Designing a nanobody against Bradyrhizobium Bsl1637

The target is the Bsl1637 protein from Bradyrhizobium, or possibly one domain of it: MTINTRNLRQITALRSQALEVLAANQARAADQSLSPADRQVATFDAEEAQAVLGILDSVKLNLGRRRQARSLHAYALF

The starting design is a nanobody of 113 residues: QVQLVESGGGLVQPGRSLRLSCAASGYIIGFFTMAWYRQAPGKQRELVASIYSGGYTDYADSVKGRFTISRDNGKNTVYLQMNSLKPEDTAVYYCNVPSGDYWGQGTQVTVSS

The predicted pose of the binder on its target:
Amino acid sequence: MTINTRNLRQITALRSQALEVLAANQARAADQSLSPADRQVATFDAEEAQAVLGILDSVKLNLGRRRQARSLHAYALF
Amino acid sequence: QVQLVESGGGLVQPGRSLRLSCAASGYIIGFFTMAWYRQAPGKQRELVASIYSGGYTDYADSVKGRFTISRDNGKNTVYLQMNSLKPEDTAVYYCNVPSGDYWGQGTQVTVSS
């Protein structure tokens, strides 16, 4: 993968957003005052945030080793 | 810092179509749940459509088969295509990020003869 300034900004922004989404939805998934449906959506988004962070951490390691980040192709993140 | 801006609302006759847009800034819309809600005068805000990670969609029974939620990650925009509009669809439509409780200002849709 070729990383330019635009891609690096997008990766940084997505990582920050995913951390925020993870924390918020872990709290919402545990919030018994929310409906079962709302807690299920929160669980789903928390799991997706964890997956996105795992992919982004792999991209960071691969940039340090000069590898391509192929696992992000399902998201318009490049 | 997150901003959602809805557009595309208007006054239309029954049976016509509208396409709503929700342009996002400060939030990348392609990875997590996005939703459209609507609120008619005197009624509670109701969920109309959701788009989840992976592209799966869900709809309120009252709009299923007539409305389509989609997103364009390149434009950072979520859409609601509304076909076969009925007077009962008259409402202010809101774009929503459920996880962050972010809402747009809303766009008015009025379906009337």

Residues are numbered sequentially along each chain, without an antibody numbering scheme. All structures and binding effects described here come from computation, and none has been measured.

The site is mostly helical. In the binder's CDR1, Y27 rests on target Q17, I28 and F31 meet target L14, F32 lies against target A18, V21, E48 and A49, and T33 hydrogen-bonds to target D45. In CDR2, Y52 touches target V41, and S53 touches target F44 and E48. In CDR3, Y102 hydrogen-bonds to target E20. Every edit is to the binder, and each variant is made from and compared with the best design so far.

The first variant combines S99P and Y102E in CDR3, and is predicted to bind far worse. S99 had grazed target V21, A24, N25 and R28. The variant has no reliable pose, so its new contacts are unknown. Proline may constrain the loop, while glutamate puts a negative charge where tyrosine bonded to the acidic target E20.

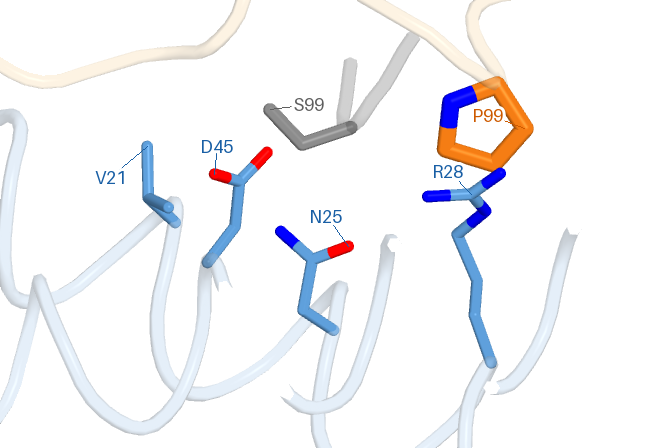
S99P laid onto the earlier pose near target V21, N25, R28 and D45, with the old side chain gray, the new one orange and target residues blue. Throughout, dashed lines are the polar contacts of just the one model drawn; some don't hold up in repeat predictions, and the text doesn't count them.

With Y27Q and S53Y, computed binding goes down sharply. The binder loses the ring that lay on target Q17 and gains one beside target F44 and E48. Its placement becomes uncertain, and either edit could be responsible.

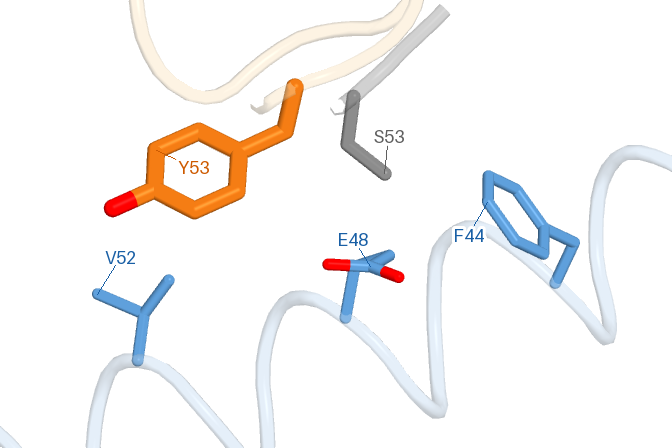
S53Y near target F44, E48 and V52.

I28S with F31Y is also predicted to bind much worse, without a dependable pose. Both original residues covered target L14, and F31 reached target Y75 too. Each replacement brings a hydroxyl, which may suit this nonpolar patch poorly.

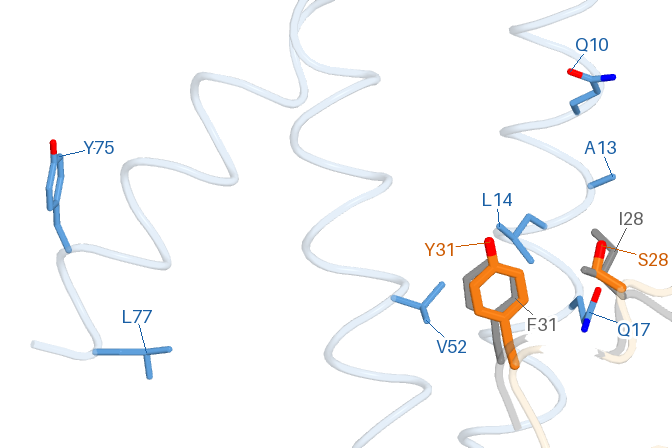
F31Y and I28S near target A13, L14, Q17 and Y75.

Pairing G30R with S99L sends computed binding far down. G30 had no steady target contact, and S99 only light ones. Larger side chains might distort either loop, but no trustworthy structure emerges to show this.

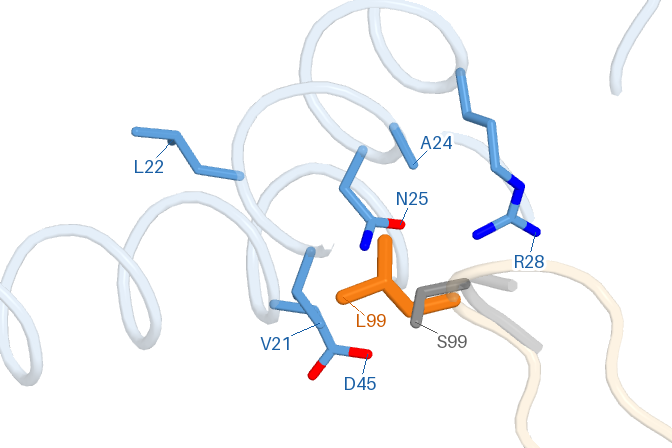
S99L laid onto the earlier pose near target V21, A24, N25 and R28.

Y27T and I28T together are predicted to bind far worse, and leave the pose unresolved. Threonine at 28 could in principle keep the backbone hydrogen bond to target Q17, but both edits shrink the surface available to cover target Q17 and L14.

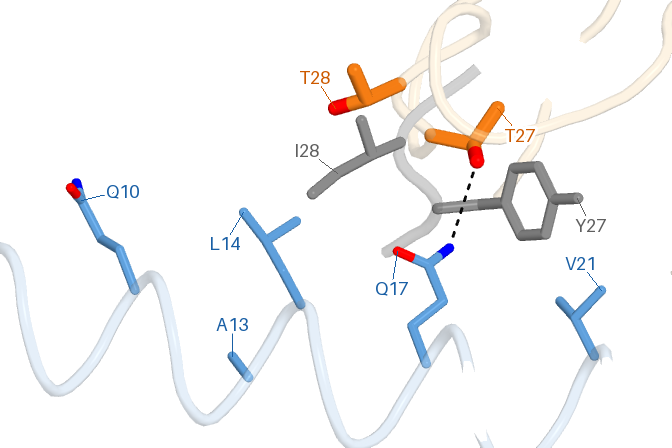
I28T and Y27T near target A13, L14 and Q17.

S99G alone causes a large fall in computed binding, with no clear binding geometry. The serine's faint contacts do little to explain so large an effect. Its side chain may help hold CDR3 in shape, whereas glycine allows more motion.

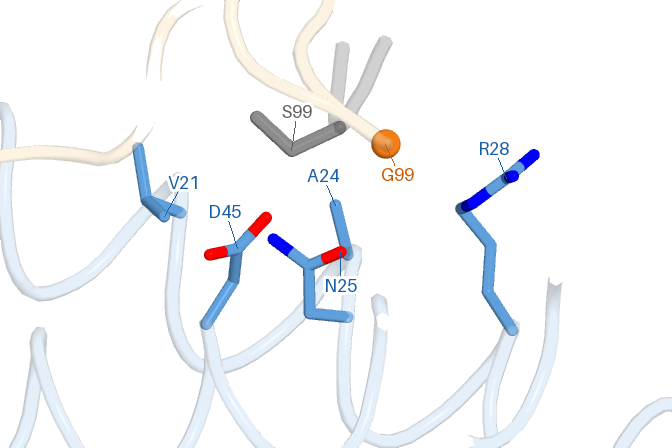
S99G near target V21, A24, N25 and R28.

The F32R variant is predicted to bind far worse and cannot be placed with confidence. The phenylalanine lay among target A18, V21, E48 and A49. Despite the nearby acid, this spot is largely nonpolar, and a flexible, charged arginine probably fills it less well than a flat ring.

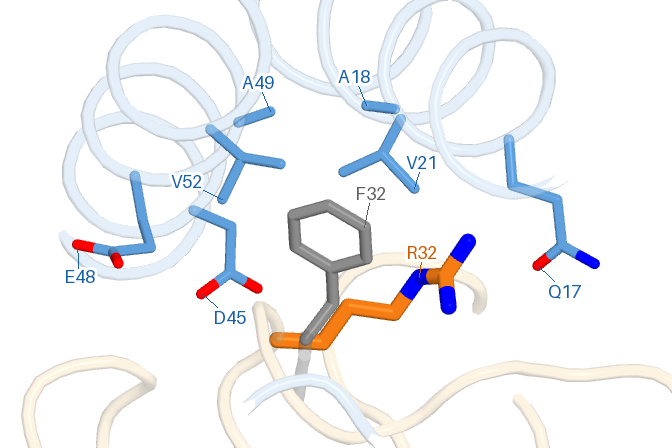
F32R near target A18, V21, E48 and A49.

Computed binding drops steeply for G30L with S53R. One edit replaces a CDR1 glycine that had no steady contact, and the other puts a positive charge near target E48. With two changes and no firm pose, the loss cannot be assigned to either.

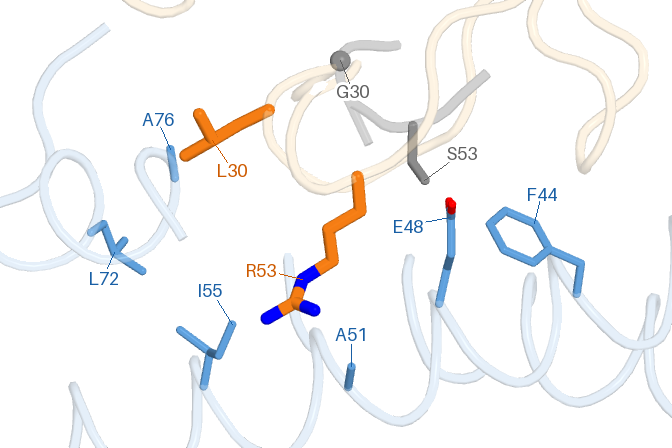
S53R and G30L near target F44, E48, A51 and I55.

Y52D with P98I is predicted to bind much worse, again with an uncertain pose. Aspartate replaces the ring against target V41 and adds negative charge near an acidic helix. P98 only brushed target R28, though replacing it could alter the shape of CDR3.

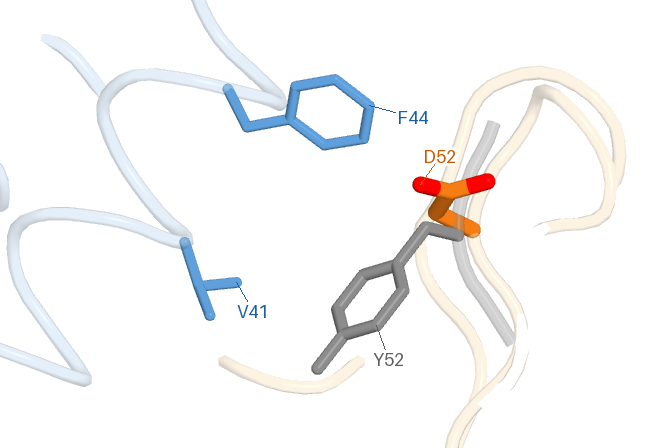
Y52D laid onto the earlier pose near target V41 and F44.

For S99A, computed binding goes down, though less steeply than with glycine. No reliable pose is available. The edit removes only the serine's hydroxyl, which suggests that this group matters even where contact with the target is light.

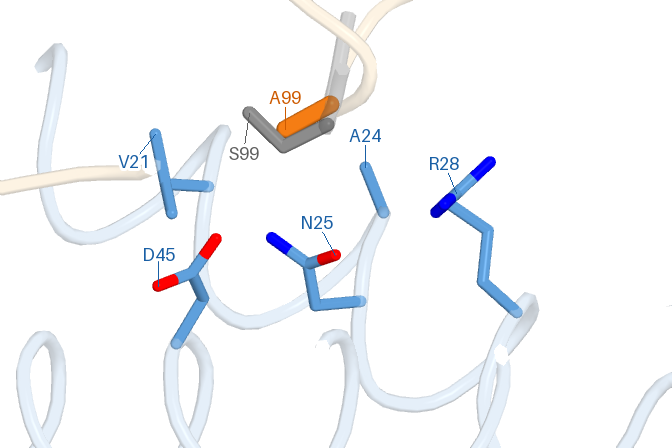
S99A near target V21, A24, N25 and R28.

G30D plus S53V is predicted to bind far worse, and its contacts cannot be established. Aspartate could restrict the CDR1 backbone or be repelled by the target's acids, while a branched valine could fit awkwardly against target F44 and E48.

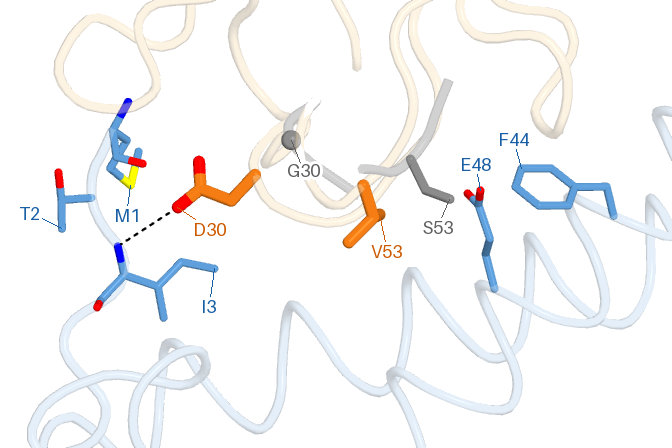
S53V and G30D with target M1, T2, I3, F44 and E48.

G30P on its own takes computed binding far down and yields no settled pose. Since G30 had no steady contact to lose, the likely cause lies in the binder's backbone. Glycine can adopt angles that other residues resist, which would fit the losses in every variant that replaces it.

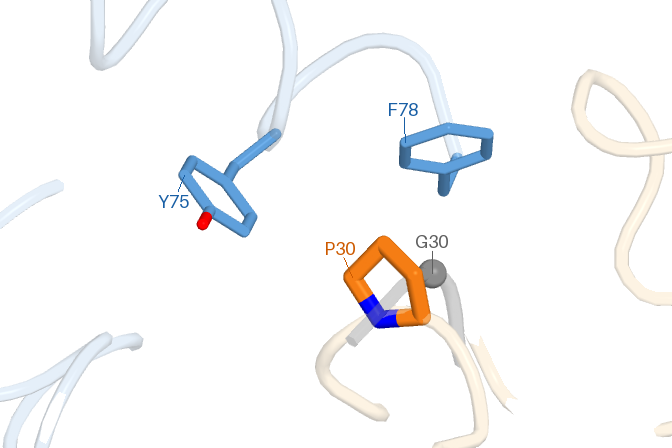
G30P near target Y75 and F78.

The S53G variant is predicted to bind better. Where serine pressed against target F44 and E48, glycine only skims F44, and binder F31 also loses its contact with target Y75. The contacts do not explain the gain, although CDR2 may settle more easily. S53G is carried forward in the best design so far.

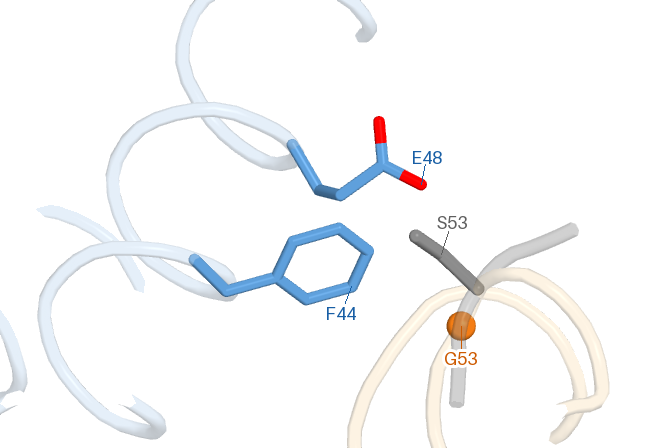
S53G near target F44 and E48.

With Y27I, computed binding goes down heavily and the pose becomes unreliable. Isoleucine is hydrophobic, but lacks the ring and hydroxyl of the tyrosine that lay on target Q17. Hydrophobicity alone therefore seems insufficient here.

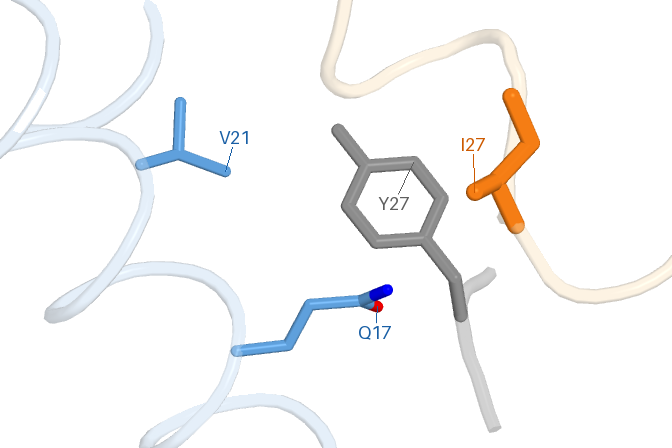
Y27I near target Q17 and V21.

Y27D with G54F is predicted to bind far worse, with no credible placement. The ring on target Q17 is lost again, and a bulky side chain replaces a CDR2 glycine that skimmed target F44 and E48. The result fits a need for tyrosine at 27, though F54 could contribute.

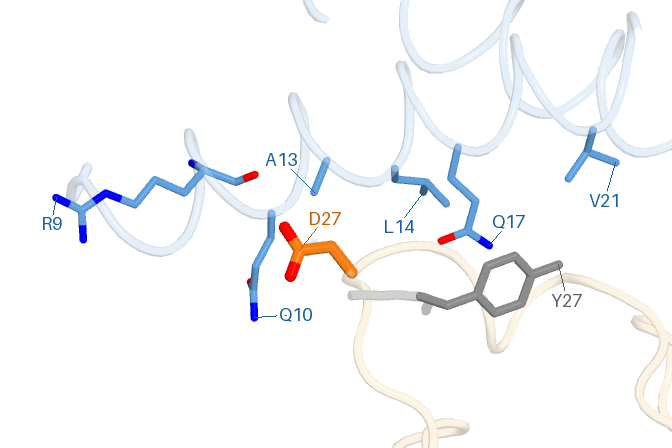
Y27D laid onto the earlier pose near target A13, L14, Q17 and V21.

Combining Y56R and G100L makes computed binding go up. Neither original residue had a steady target contact. Now R56 grazes target F44, L100 packs against target E20 and V21, and the backbone of binder S99 gains a hydrogen bond to target N25. Leucine suits the valine and the carbon stem of the glutamate, while arginine may complement the acidic surroundings. Their shares of the gain are unknown, and both edits are kept.

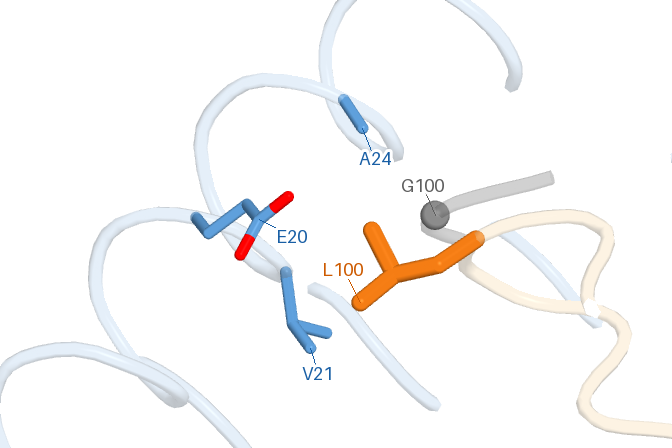
G100L near target E20, V21 and A24.

The next variant, T33R with G53R, is predicted to bind better. T33 had touched target V41 and hydrogen-bonded to target D45 through both backbone and side chain. R33 trades these contacts for packing and a salt bridge with D45. R53 forms a salt bridge with target E48, which glycine hardly reached. Elsewhere, the backbone of binder S99 gains a hydrogen bond to target R28, and binder Y102 regains its bond to target E20.

Matching the acids on one helix face with positive charges plausibly explains the gain, though neither edit is tested alone. Arginine at 53 also appeared in the poor G30L variant, so that loss may have come from replacing G30 or from the different surrounding residues. Both arginines join the best design so far.

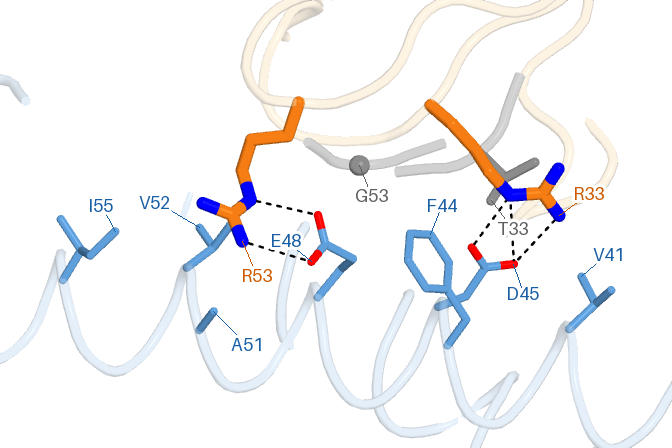
T33R and G53R near target F44, D45 and E48.

With R53H and S99A, computed binding goes down. H53 gives up the salt bridge to target E48 and lies against target Y75 and F78. A99 keeps the backbone bonds to target N25 and R28 and the packing on target D45, and adds contact with target V21. Binder F31 also reaches target Y75 and A76, and binder G55 forms a backbone hydrogen bond with target F78. These additions apparently cannot offset the loss of the salt bridge, the serine hydroxyl or both.

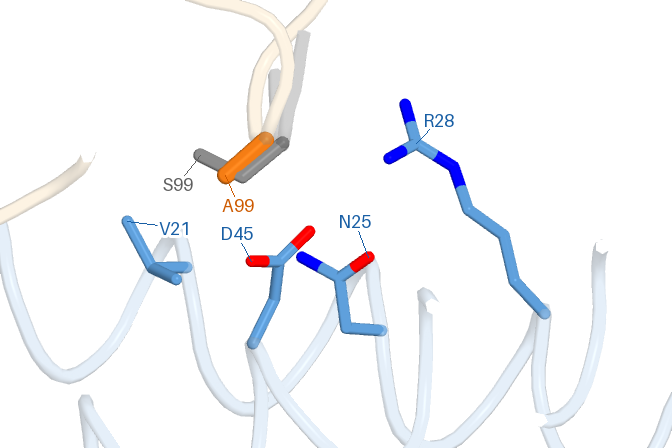
S99A near target V21, N25, R28 and D45.

I28D with R33D is predicted to bind far worse and has no dependable pose. I28 had covered target A13 and L14, a poor setting for a charge. At 33, an acid replaces the salt-bridge partner of target D45, probably turning attraction into repulsion.

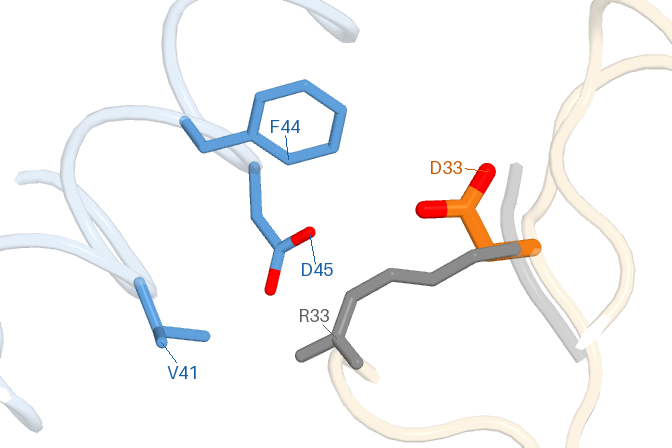
R33D laid onto the earlier pose near target V41, F44 and D45.

The best design overall carries T33R, S53R (by way of glycine), Y56R and G100L. It is predicted to bind far better than the start, with a confidently modelled interface.

Its sequence is: QVQLVESGGGLVQPGRSLRLSCAASGYIIGFFRMAWYRQAPGKQRELVASIYRGGRTDYADSVKGRFTISRDNGKNTVYLQMNSLKPEDTAVYYCNVPSLDYWGQGTQVTVSS

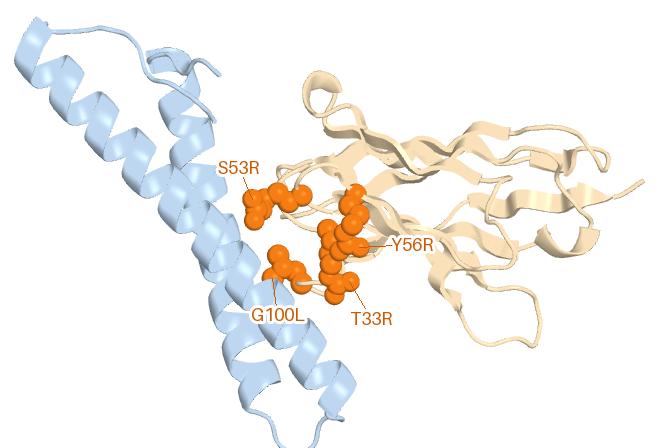
The whole final complex, with the target pale blue, the binder pale orange and the side chains that differ from the start as orange spheres.

For this target, the predictions favor a binder with an aromatic and hydrophobic CDR1. That means Y27 on target Q17, I28 on target A13 and L14 with a backbone bond to Q17, F31 against target L14, V52 and F78, and F32 among target A18, V21, E48, A49 and V52. Next to this patch, they favor arginines at binder positions 33 and 53 to pair with target D45 and E48, with binder Y52 against target F44. In CDR3, they favor a small, polar S99 whose backbone bonds to target N25 and R28, a hydrophobic L100 on target E20 and V21, and Y102 bonded to E20. Binder R56 is retained, but its own value is unresolved.

The predictions argue against replacing binder Y27, G30 or S99, putting charged or polar groups into the hydrophobic CDR1 contacts, and facing the target's acids with more acids. Extra contacts alone do not ensure better computed binding, and a residue that scarcely touches the target can still be worth keeping.